Designing a minibinder against a DUF4279 protein

The target is a DUF4279 domain-containing protein from Hymenobacter sp. PAMC 26628, or possibly one domain of it: MLCDLRFSAKDFDIDDAVAMLHFKPYRIWRQGEIANGRTNKIFPDSGFLVAASETDFNFFQQQITDVIAFATVHQDDLQKVKGLMEKSREPSLWFDFGIETRMFNVGVQIDFLPVELLALCAKINAGIKITQYHPSSEGGEESTD

The starting binder has 91 residues: GKEALLKALSAEIRAVDDDDDDDDDDDFYSPKGKRQYKRVLKKVYKSVKKNGDVTAADVRAAAIDGDMTEELEGLLAYRIMRLIRKVKEAQ

Here is the predicted structure of the unmutated complex.
């Protein structure tokens, strides 16, 4: 998902929380569980990810349009998530917009966050996170050259 | 197509150089970060082999395993989704 709604917090029952929601998280994790079978690391919190937009990294304005639609359709569930934040420890909630940087041979990149998005986020105490990726040509090879 | 995706994913898996046994931070350029990348690539490969395609959600979910930072999870998912996009645009 190229824009995720991410919720995380400590000291709450994630399974009870998710059971109340009509939107379907595609990822859930639980505080204190082993993160995978290969390490001793545990999840320090519980949380979930929900797809708020499937629009590609290079169409930020369309991601924003999708998120406004998502928040409108799922406003009852989002109010429940706001309630979870009030009952949990160290809560965080945001829409994470994943975008590619466009700053190649240009001096400026401008993106517009409309007031409707800001109003929806304020209503549920959600932050806006912009994660900007560089479309690097270094495809993960380091030492073979 | 399924065949093109599998070929590209297999080539990327082979290209990852994770020979170094030292465990480092959750940095993408570290040997650990490269092993994590290879592991996520293999999960996506299996999903494409089974289903013929893979969604952005499937890639994102494959990258999230709690063993790495949120930043690294995002970067690994982004790189794989970019690879898939390039394959589909070439078709």
């Amino acid at each position: 998902m190229l824009c995720d709604l991410r919720f995380s917090a400590k000291d709450f029952d994630i399974d009870d929380a998710v059971a109340m929601l009509h939107f379907k998280p595609y990822r859930i994790w639980r505080q204190g569980e082993i993160a995978n079978g290969r390490t001793n690391k545990i999840f320090p919190d519980s949380g979930f990810l929900v797809a708020a937009s499937e629009t590609d990294f290079n169409f930020f304005q369309q991601q924003i349009t999708d998120v406004i639609a998502f928040a409108t359709v799922h406003q009852d569930d989002l109010q429940k998530v706001k309630g979870l934040m009030e009952k949990s420890r160290e809560p965080s909630l945001w829409f994470d917009f994943g975008i590619e940087t466009r700053m190649f041979n240009v001096g400026v990149q401008i993106d517009f966050l409309p007031v409707e998005l800001l109003a929806l986020c304020a209503k549920i105490n959600a932050g806006i996170k912009i994660t900007q990726y560089h479309p690097s040509s270094e495809g993960g090879e380091e030492s073979t050259d | 197509g399924k065949e093109a995706l599998l070929k590209a994913l297999s080539a990327e898996i082979r290209a990852v150089d994770d020979d170094d046994d030292d465990d480092d931070d959750d940095d993408f350029y570290s040997p650990k970060g490269k092993r994590q990348y290879k592991r996520v690539l293999k999960k996506v490969y299996k999903s494409v082999k089974k289903n013929g395609d893979v969604t952005a959600a499937d890639v994102r979910a494959a990258a999230i395993d709690g063993d790495m930072t949120e930043e690294l999870e995002g970067l690994l998912a982004y790189r794989i989704m970019r690879l898939i996009r390039k394959v589909k645009e070439a078709q």

The target's site is mostly strands and loops, mixing aromatic residues (Y26, F43, F57, Y133) with acidic (D4, D56, E100) and basic ones (R6, R27, R38). All structures here are computed, and every effect on binding is an estimate that no experiment has tested. Replacements are always in the binder, and each mutant is built on and compared with the current lead, initially the starting design.

We begin with Y29→N + G66→F + D67→W, all in loops. Y29 has no stable contact, G66 grazes the target, and D67 rests against target N36. Predicted binding is about the same, so nothing is kept. W67 lies against target A35, K41 and F43, but this added contact brings no evident gain.

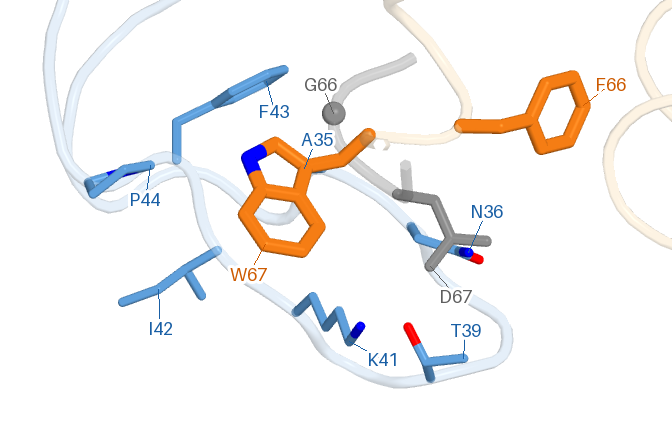
D67→W and G66→F near target A35, N36, K41 and F43, with old side chains gray, new ones orange and target residues blue. In every panel, a dashed line is a polar contact in that particular model; the text follows the consensus of the predictions, so the two can differ.

In R60→L + R79→A + R82→M, R60 of helix 3 starts out salt-bridged to target D4 and touching Y26. On helix 4, R79 makes little contact, while R82 hydrogen-bonds to the target backbone at P135 and S136. The prediction is a large regression from the current lead. No reliable bound arrangement emerges, perhaps because nonpolar side chains cannot supply those polar links.

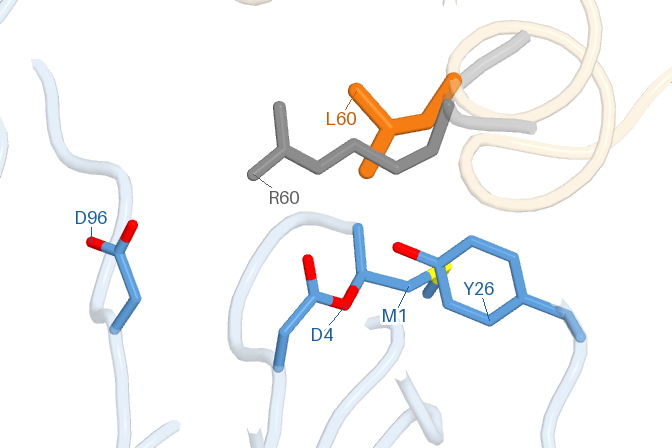
R60→L near target D4 and Y26.

F28→L + A56→P changes a loop residue with no lasting contact and a helix 3 residue that brushes target M1. The pair is roughly neutral for predicted affinity and is dropped. P56 meets target L2, and is probably tolerated because proline fits near the start of a helix.

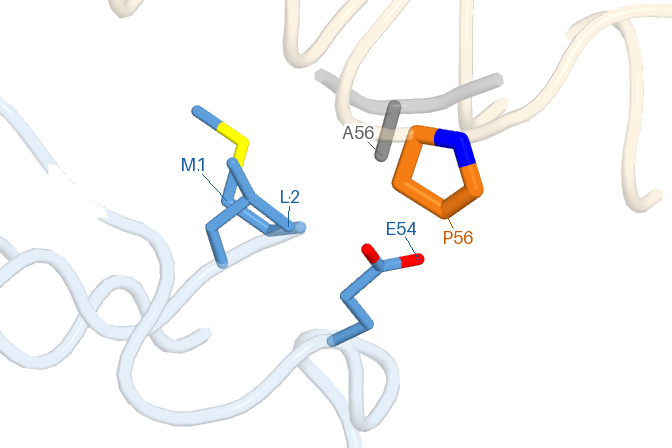
A56→P near target M1 and L2.

E70→I + G74→A alters helix 4, where E70 pairs with target R6 and K129 and the G74 backbone hydrogen-bonds to target Y133. This makes modelled binding weaker. The binder shifts, and both new residues only skim the target. Lost charge pairing is a plausible cause, though the replacements are not tested separately.

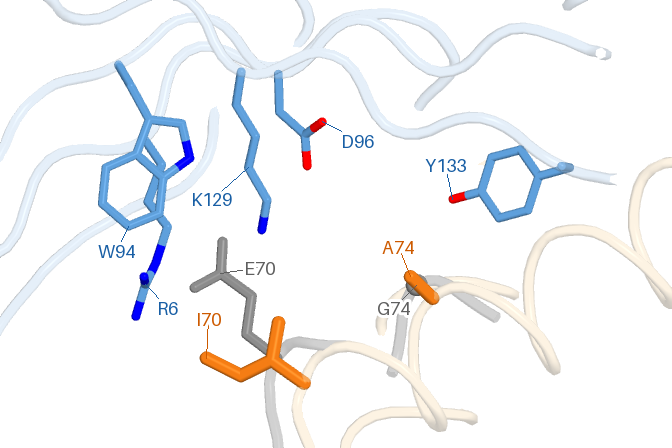
E70→I and G74→A near target R6, K129 and Y133.

G66→V + R79→N changes residues that lightly touch the target, near A35 and S136 respectively. The model shows essentially no change from the current lead, which stays. The V66 backbone hydrogen-bonds to target N36 and salt bridges appear elsewhere, so the contacts do not explain the flat result.

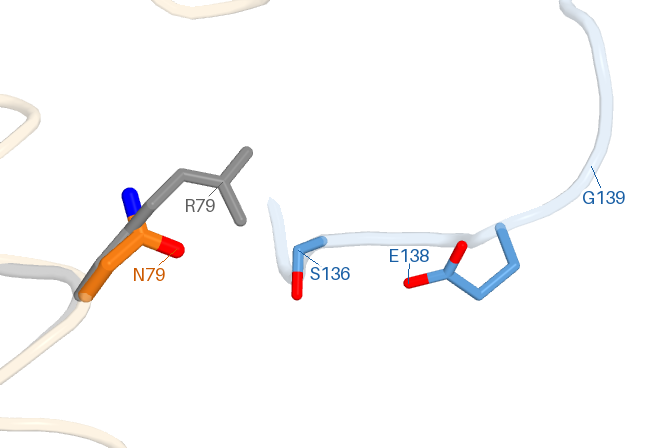
R79→N near target S136, E138 and G139.

A57→I + R60→K sits on helix 3, where A57 touches target M1 and Y26, and R60 engages target D4 and Y26. The pair enhances predicted affinity and becomes the current lead. The binder shifts, setting I57 against target Y26, A51 and E54, while K60 keeps the D4 salt bridge and adds target M1 and L2. More nonpolar contact with the charge preserved may explain the gain.

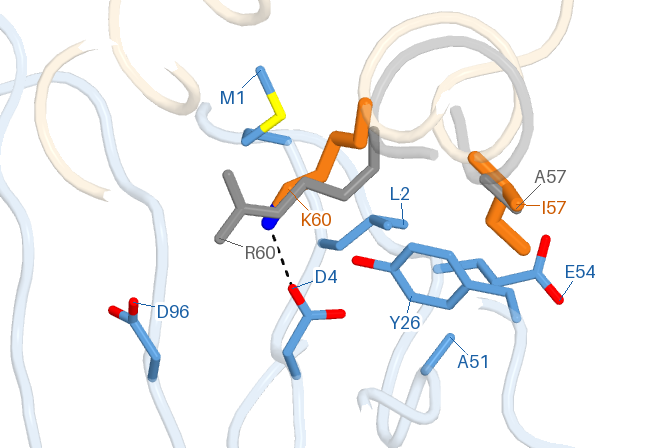
A57→I and R60→K near target M1, D4, Y26, A51 and E54.

Next is A56→E + R85→E. A56 now touches target L2, and R85 on helix 4 contacts target F57 and N58 and pairs with E100. These replacements make predicted binding much weaker. The binder moves, with E56 against target M1 and E85 close to target D56, where repulsion between the acids probably contributes.

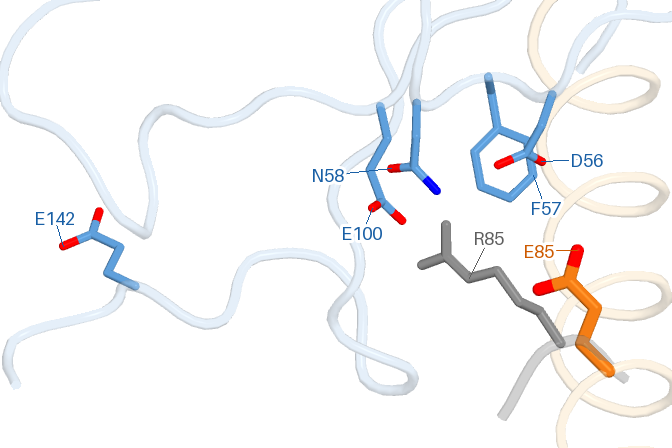
R85→E near target D56, F57, N58 and E100.

Y78→P + A90→L changes helix 4. Y78 nestles among target F57, E100, Y133 and H134 and hydrogen-bonds to E100, whereas A90 has no regular partner. The mutant is predicted to fall far behind the current lead, and cannot be placed reliably on the target. Proline removes the aromatic ring and likely disrupts the helix too.

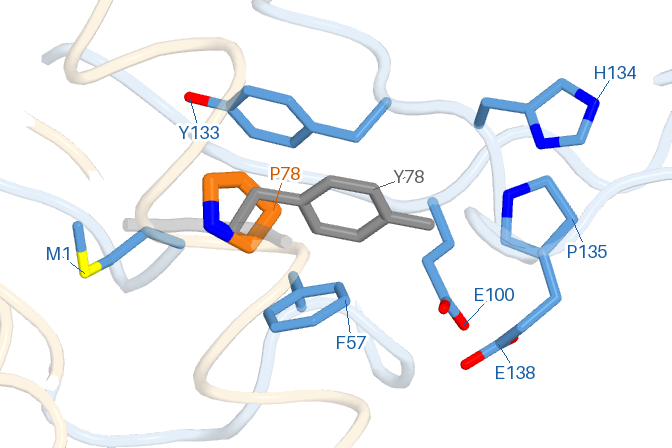
Y78→P near target F57, E100, Y133 and H134.

In D65→M + R82→I, loop residue D65 initially engages target N36 and R38, and R82 forms salt bridges with target E100 and E142. The replacements reduce computed affinity. M65 hardly reaches the target and I82 retains only target F57, suggesting that nonpolar bulk does not compensate for lost charge pairs here.

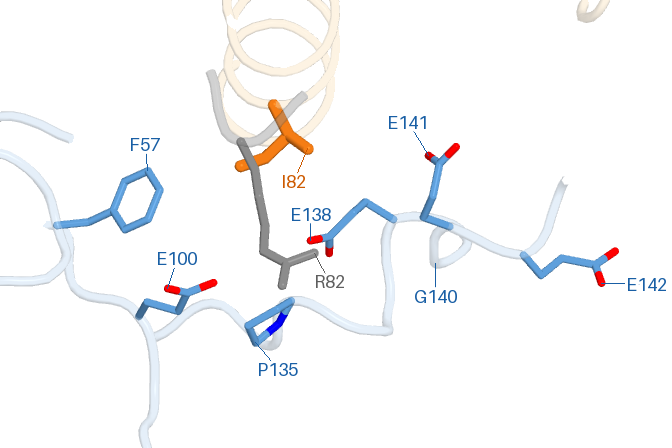
R82→I near target F57, E100, P135 and E142.

D21→A + R85→K combines a loop position lacking stable contact with the arginine beside target F57, N58 and E100. It makes predicted binding stronger, and both replacements carry forward. K85 keeps F57 and N58 but pairs with target D56 instead of E100. Lysine may fit this acidic spot better, although a contribution from A21 cannot be excluded.

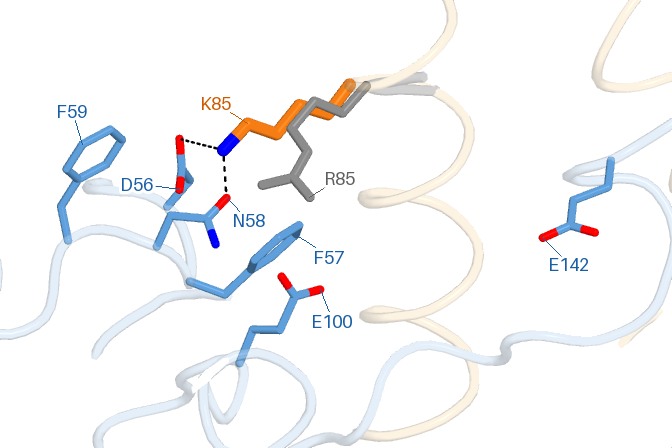
R85→K near target D56, F57, N58 and E100.

Consider G66→Y + L75→T + Y78→I. G66 grazes target A35 and F43, L75 on helix 4 leans on target Y133, and Y78 spans target F57, E100 and Y133 through P135. The computed result is a large step back from the current lead. Y66 gains packing, but T75 loses contact and I78 keeps only F57 and Y133. Smaller, β-branched side chains probably cover this patch poorly, and isoleucine cannot hydrogen-bond to E100 as tyrosine does.

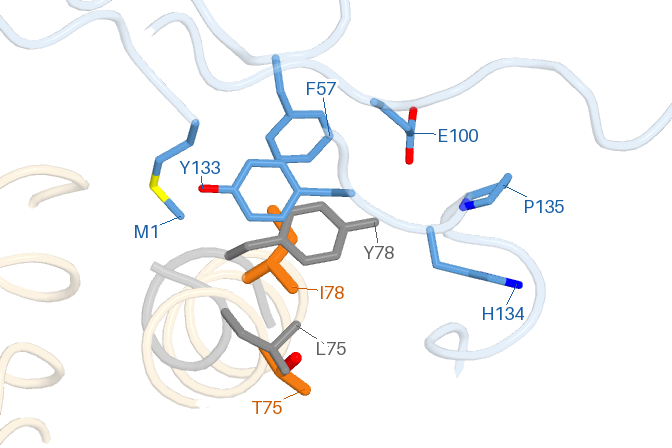
Y78→I and L75→T near target F57, E100 and Y133.

R39→L + G74→L + A77→G replaces a helix 2 arginine near the like-charged target R38, plus helix 4 residues that brush target Y133 and M1. The combination lowers expected affinity. L74 reaches target T131 and Y133, but binder L75 loses Y133 and G77 makes no stable contact. Crowding by leucine or helix loosening by glycine may outweigh any relief from repulsion.

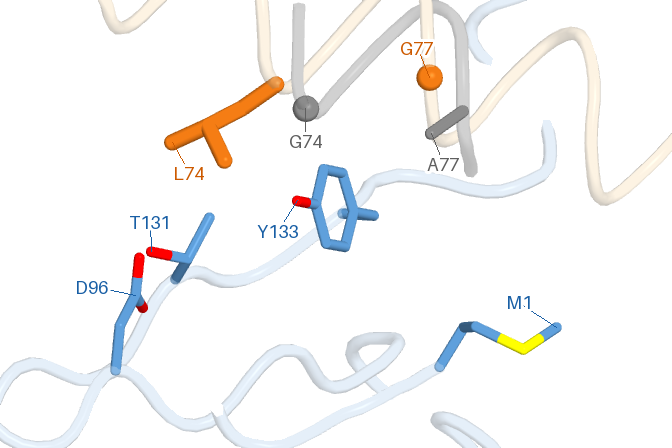
G74→L and A77→G near target M1, T131 and Y133.

E71→R + Y78→V + R79→L alters the tyrosine bonded to target E100, along with helix 4 residues that skim target K129 and S136. It makes modelled binding far weaker. V78 holds only target F57 and Y133, R71 and L79 find no partners, and binder D67 and E70 lose salt bridges. Every mutant lacking Y78 fares badly, which suggests the tyrosine matters, though it is never changed alone.

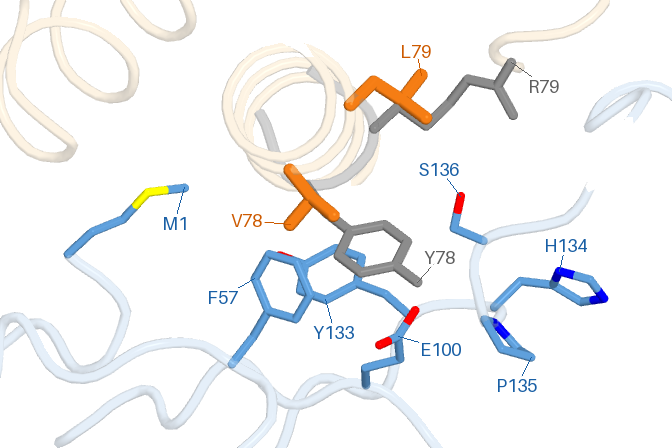
Y78→V and R79→L near target F57, E100, Y133 and S136.

With A56→F + D65→Q + K85→Q, the contacts in play are A56 with target L2, D65 with target N36 and R38, and K85 with target D56, F57 and N58. The prediction is a steep decline from the current lead. F56 rests on target M1, while both glutamines make only glancing contact. Glutamine is polar but uncharged, so the lost salt bridges are a likely cause.

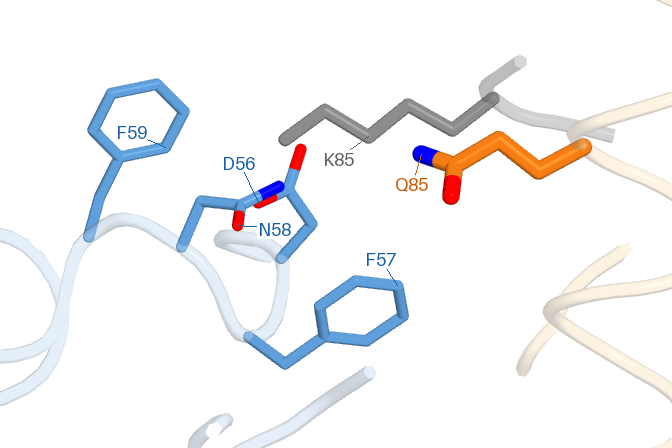
K85→Q near target D56, F57 and N58.

In V59→P + L75→M + M81→A, V59 of helix 3 has no persistent target contact, while L75 and M81 of helix 4 touch target Y133 and M1 respectively. The replacements sharply reduce predicted affinity, leaving no dependable model of the complex. Proline may distort helix 3, and alanine may leave a gap at the interface.

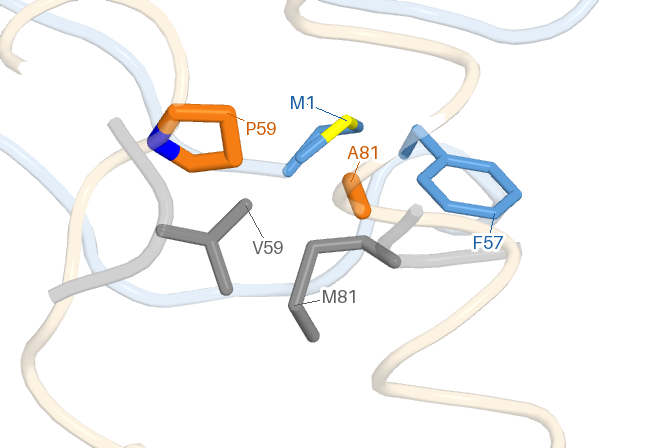
M81→A and V59→P with target M1 and F57.

A61→E + I64→Y + M68→I covers helix 3 and the following loop. A61 brushes target Y26, I64 touches target R27, and M68 has no stable partner. The set makes predicted binding stronger and becomes the current lead. E61 lies against Y26 and forms a salt bridge with R27, Y64 spans R27 and target F43, and I68 stays out of contact. Surrounding the arginine with an acid and a ring plausibly helps, but no replacement can claim sole credit.

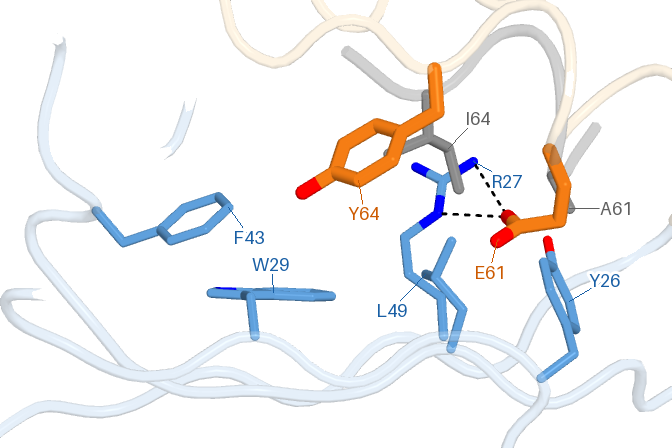
I64→Y and A61→E near target Y26, R27 and F43.

K60→I + M81→I replaces the lysine linked to target D4, Y26 and R27, and the methionine resting on target M1. The model gives a large regression from the current lead. I60 touches target M1, L2 and Y26 but cannot pair with D4, I81 makes scant contact, and binder E61 loses R27. Together with the earlier leucine mutant, this suggests position 60 needs a positive charge.

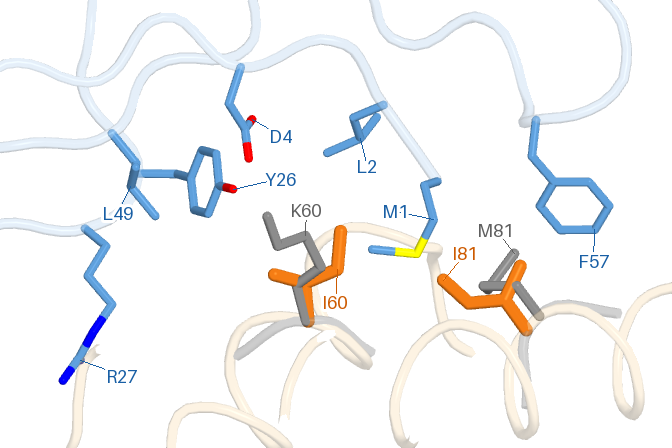
K60→I and M81→I near target M1, D4, Y26 and R27.

In E71→Q + R82→Q, E71 starts just within reach of target K129, while R82 lies on target F57 and P135 and pairs with E100. The replacements reduce predicted affinity. Q71 has no lasting contact and Q82 only hydrogen-bonds to the P135 backbone, probably a poor exchange for arginine's charge and reach.

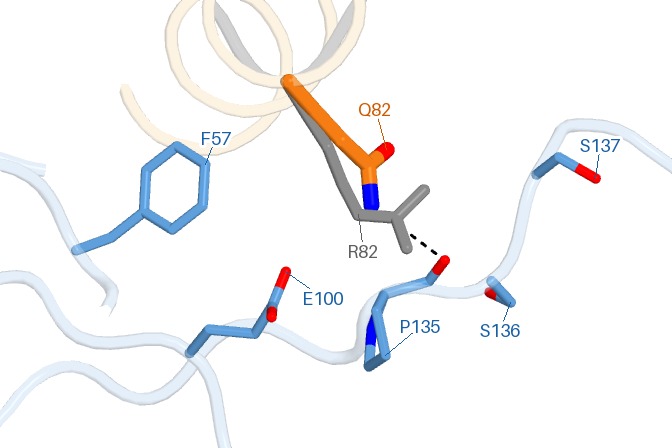
R82→Q near target F57, E100 and P135.

E73→I + R82→Y changes helix 4 residues salt-bridged to target R27 and E100 respectively. This makes computed binding weaker. I73 loses contact, and Y82 preserves packing against target F57 and P135 without the salt bridge. Packing alone again seems insufficient, though either replacement could be responsible.

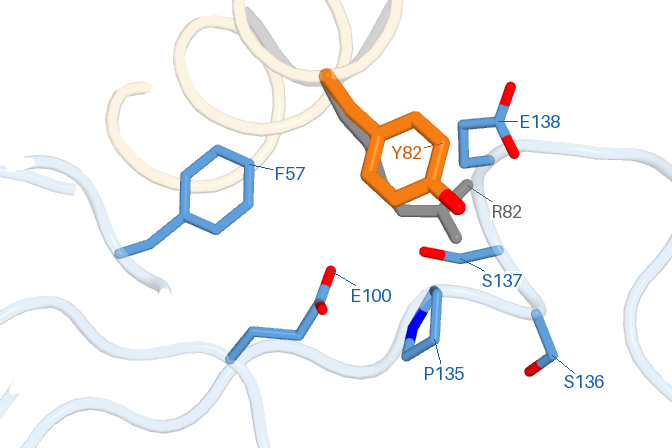
R82→Y near target F57, E100 and P135.

The best design carries D21→A + A57→I + R60→K + A61→E + I64→Y + M68→I + R85→K. Its interface is modelled with confidence, and it is predicted to bind far better than the start: GKEALLKALSAEIRAVDDDDADDDDDDFYSPKGKRQYKRVLKKVYKSVKKNGDVTAIDVKEAAYDGDITEELEGLLAYRIMRLIKKVKEAQ

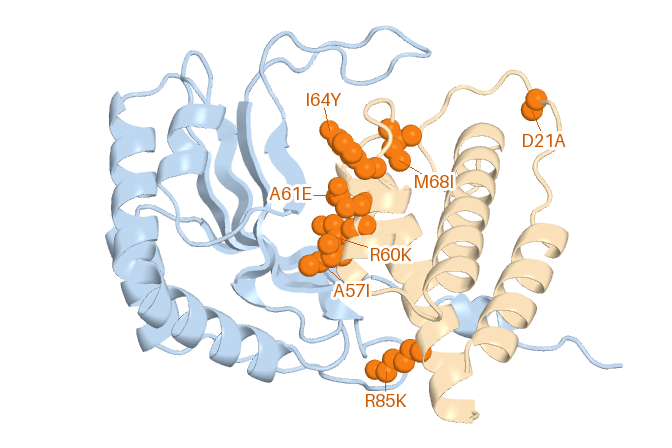
The whole final complex, with the target pale blue, the binder pale orange and side chains that differ from the start as orange spheres.

The predictions favor a binder that matches this target's charges while covering its aromatic residues. On helix 3, that means a larger nonpolar side chain such as I57 against target Y26, lysine at 60 for target D4, and an acid at 61 for target R27. In the following loop, they favor aromatic Y64 against target R27 and F43, and acidic D65 by target N36 and R38.

On helix 4, they favor acids at 70 and 73 for target R6 and R27, nonpolar L75 and M81 for target Y133 and M1, and tyrosine at 78 among target F57, E100 and Y133. Positive R82 and K85 face target E100 and D56. Since replacements always come in groups, these preferences are inferences. The predictions argue against neutralizing or reversing these paired charges, shrinking Y78 and putting proline well inside a helix, and they show no benefit from simply adding bulk at binder positions 66 and 67.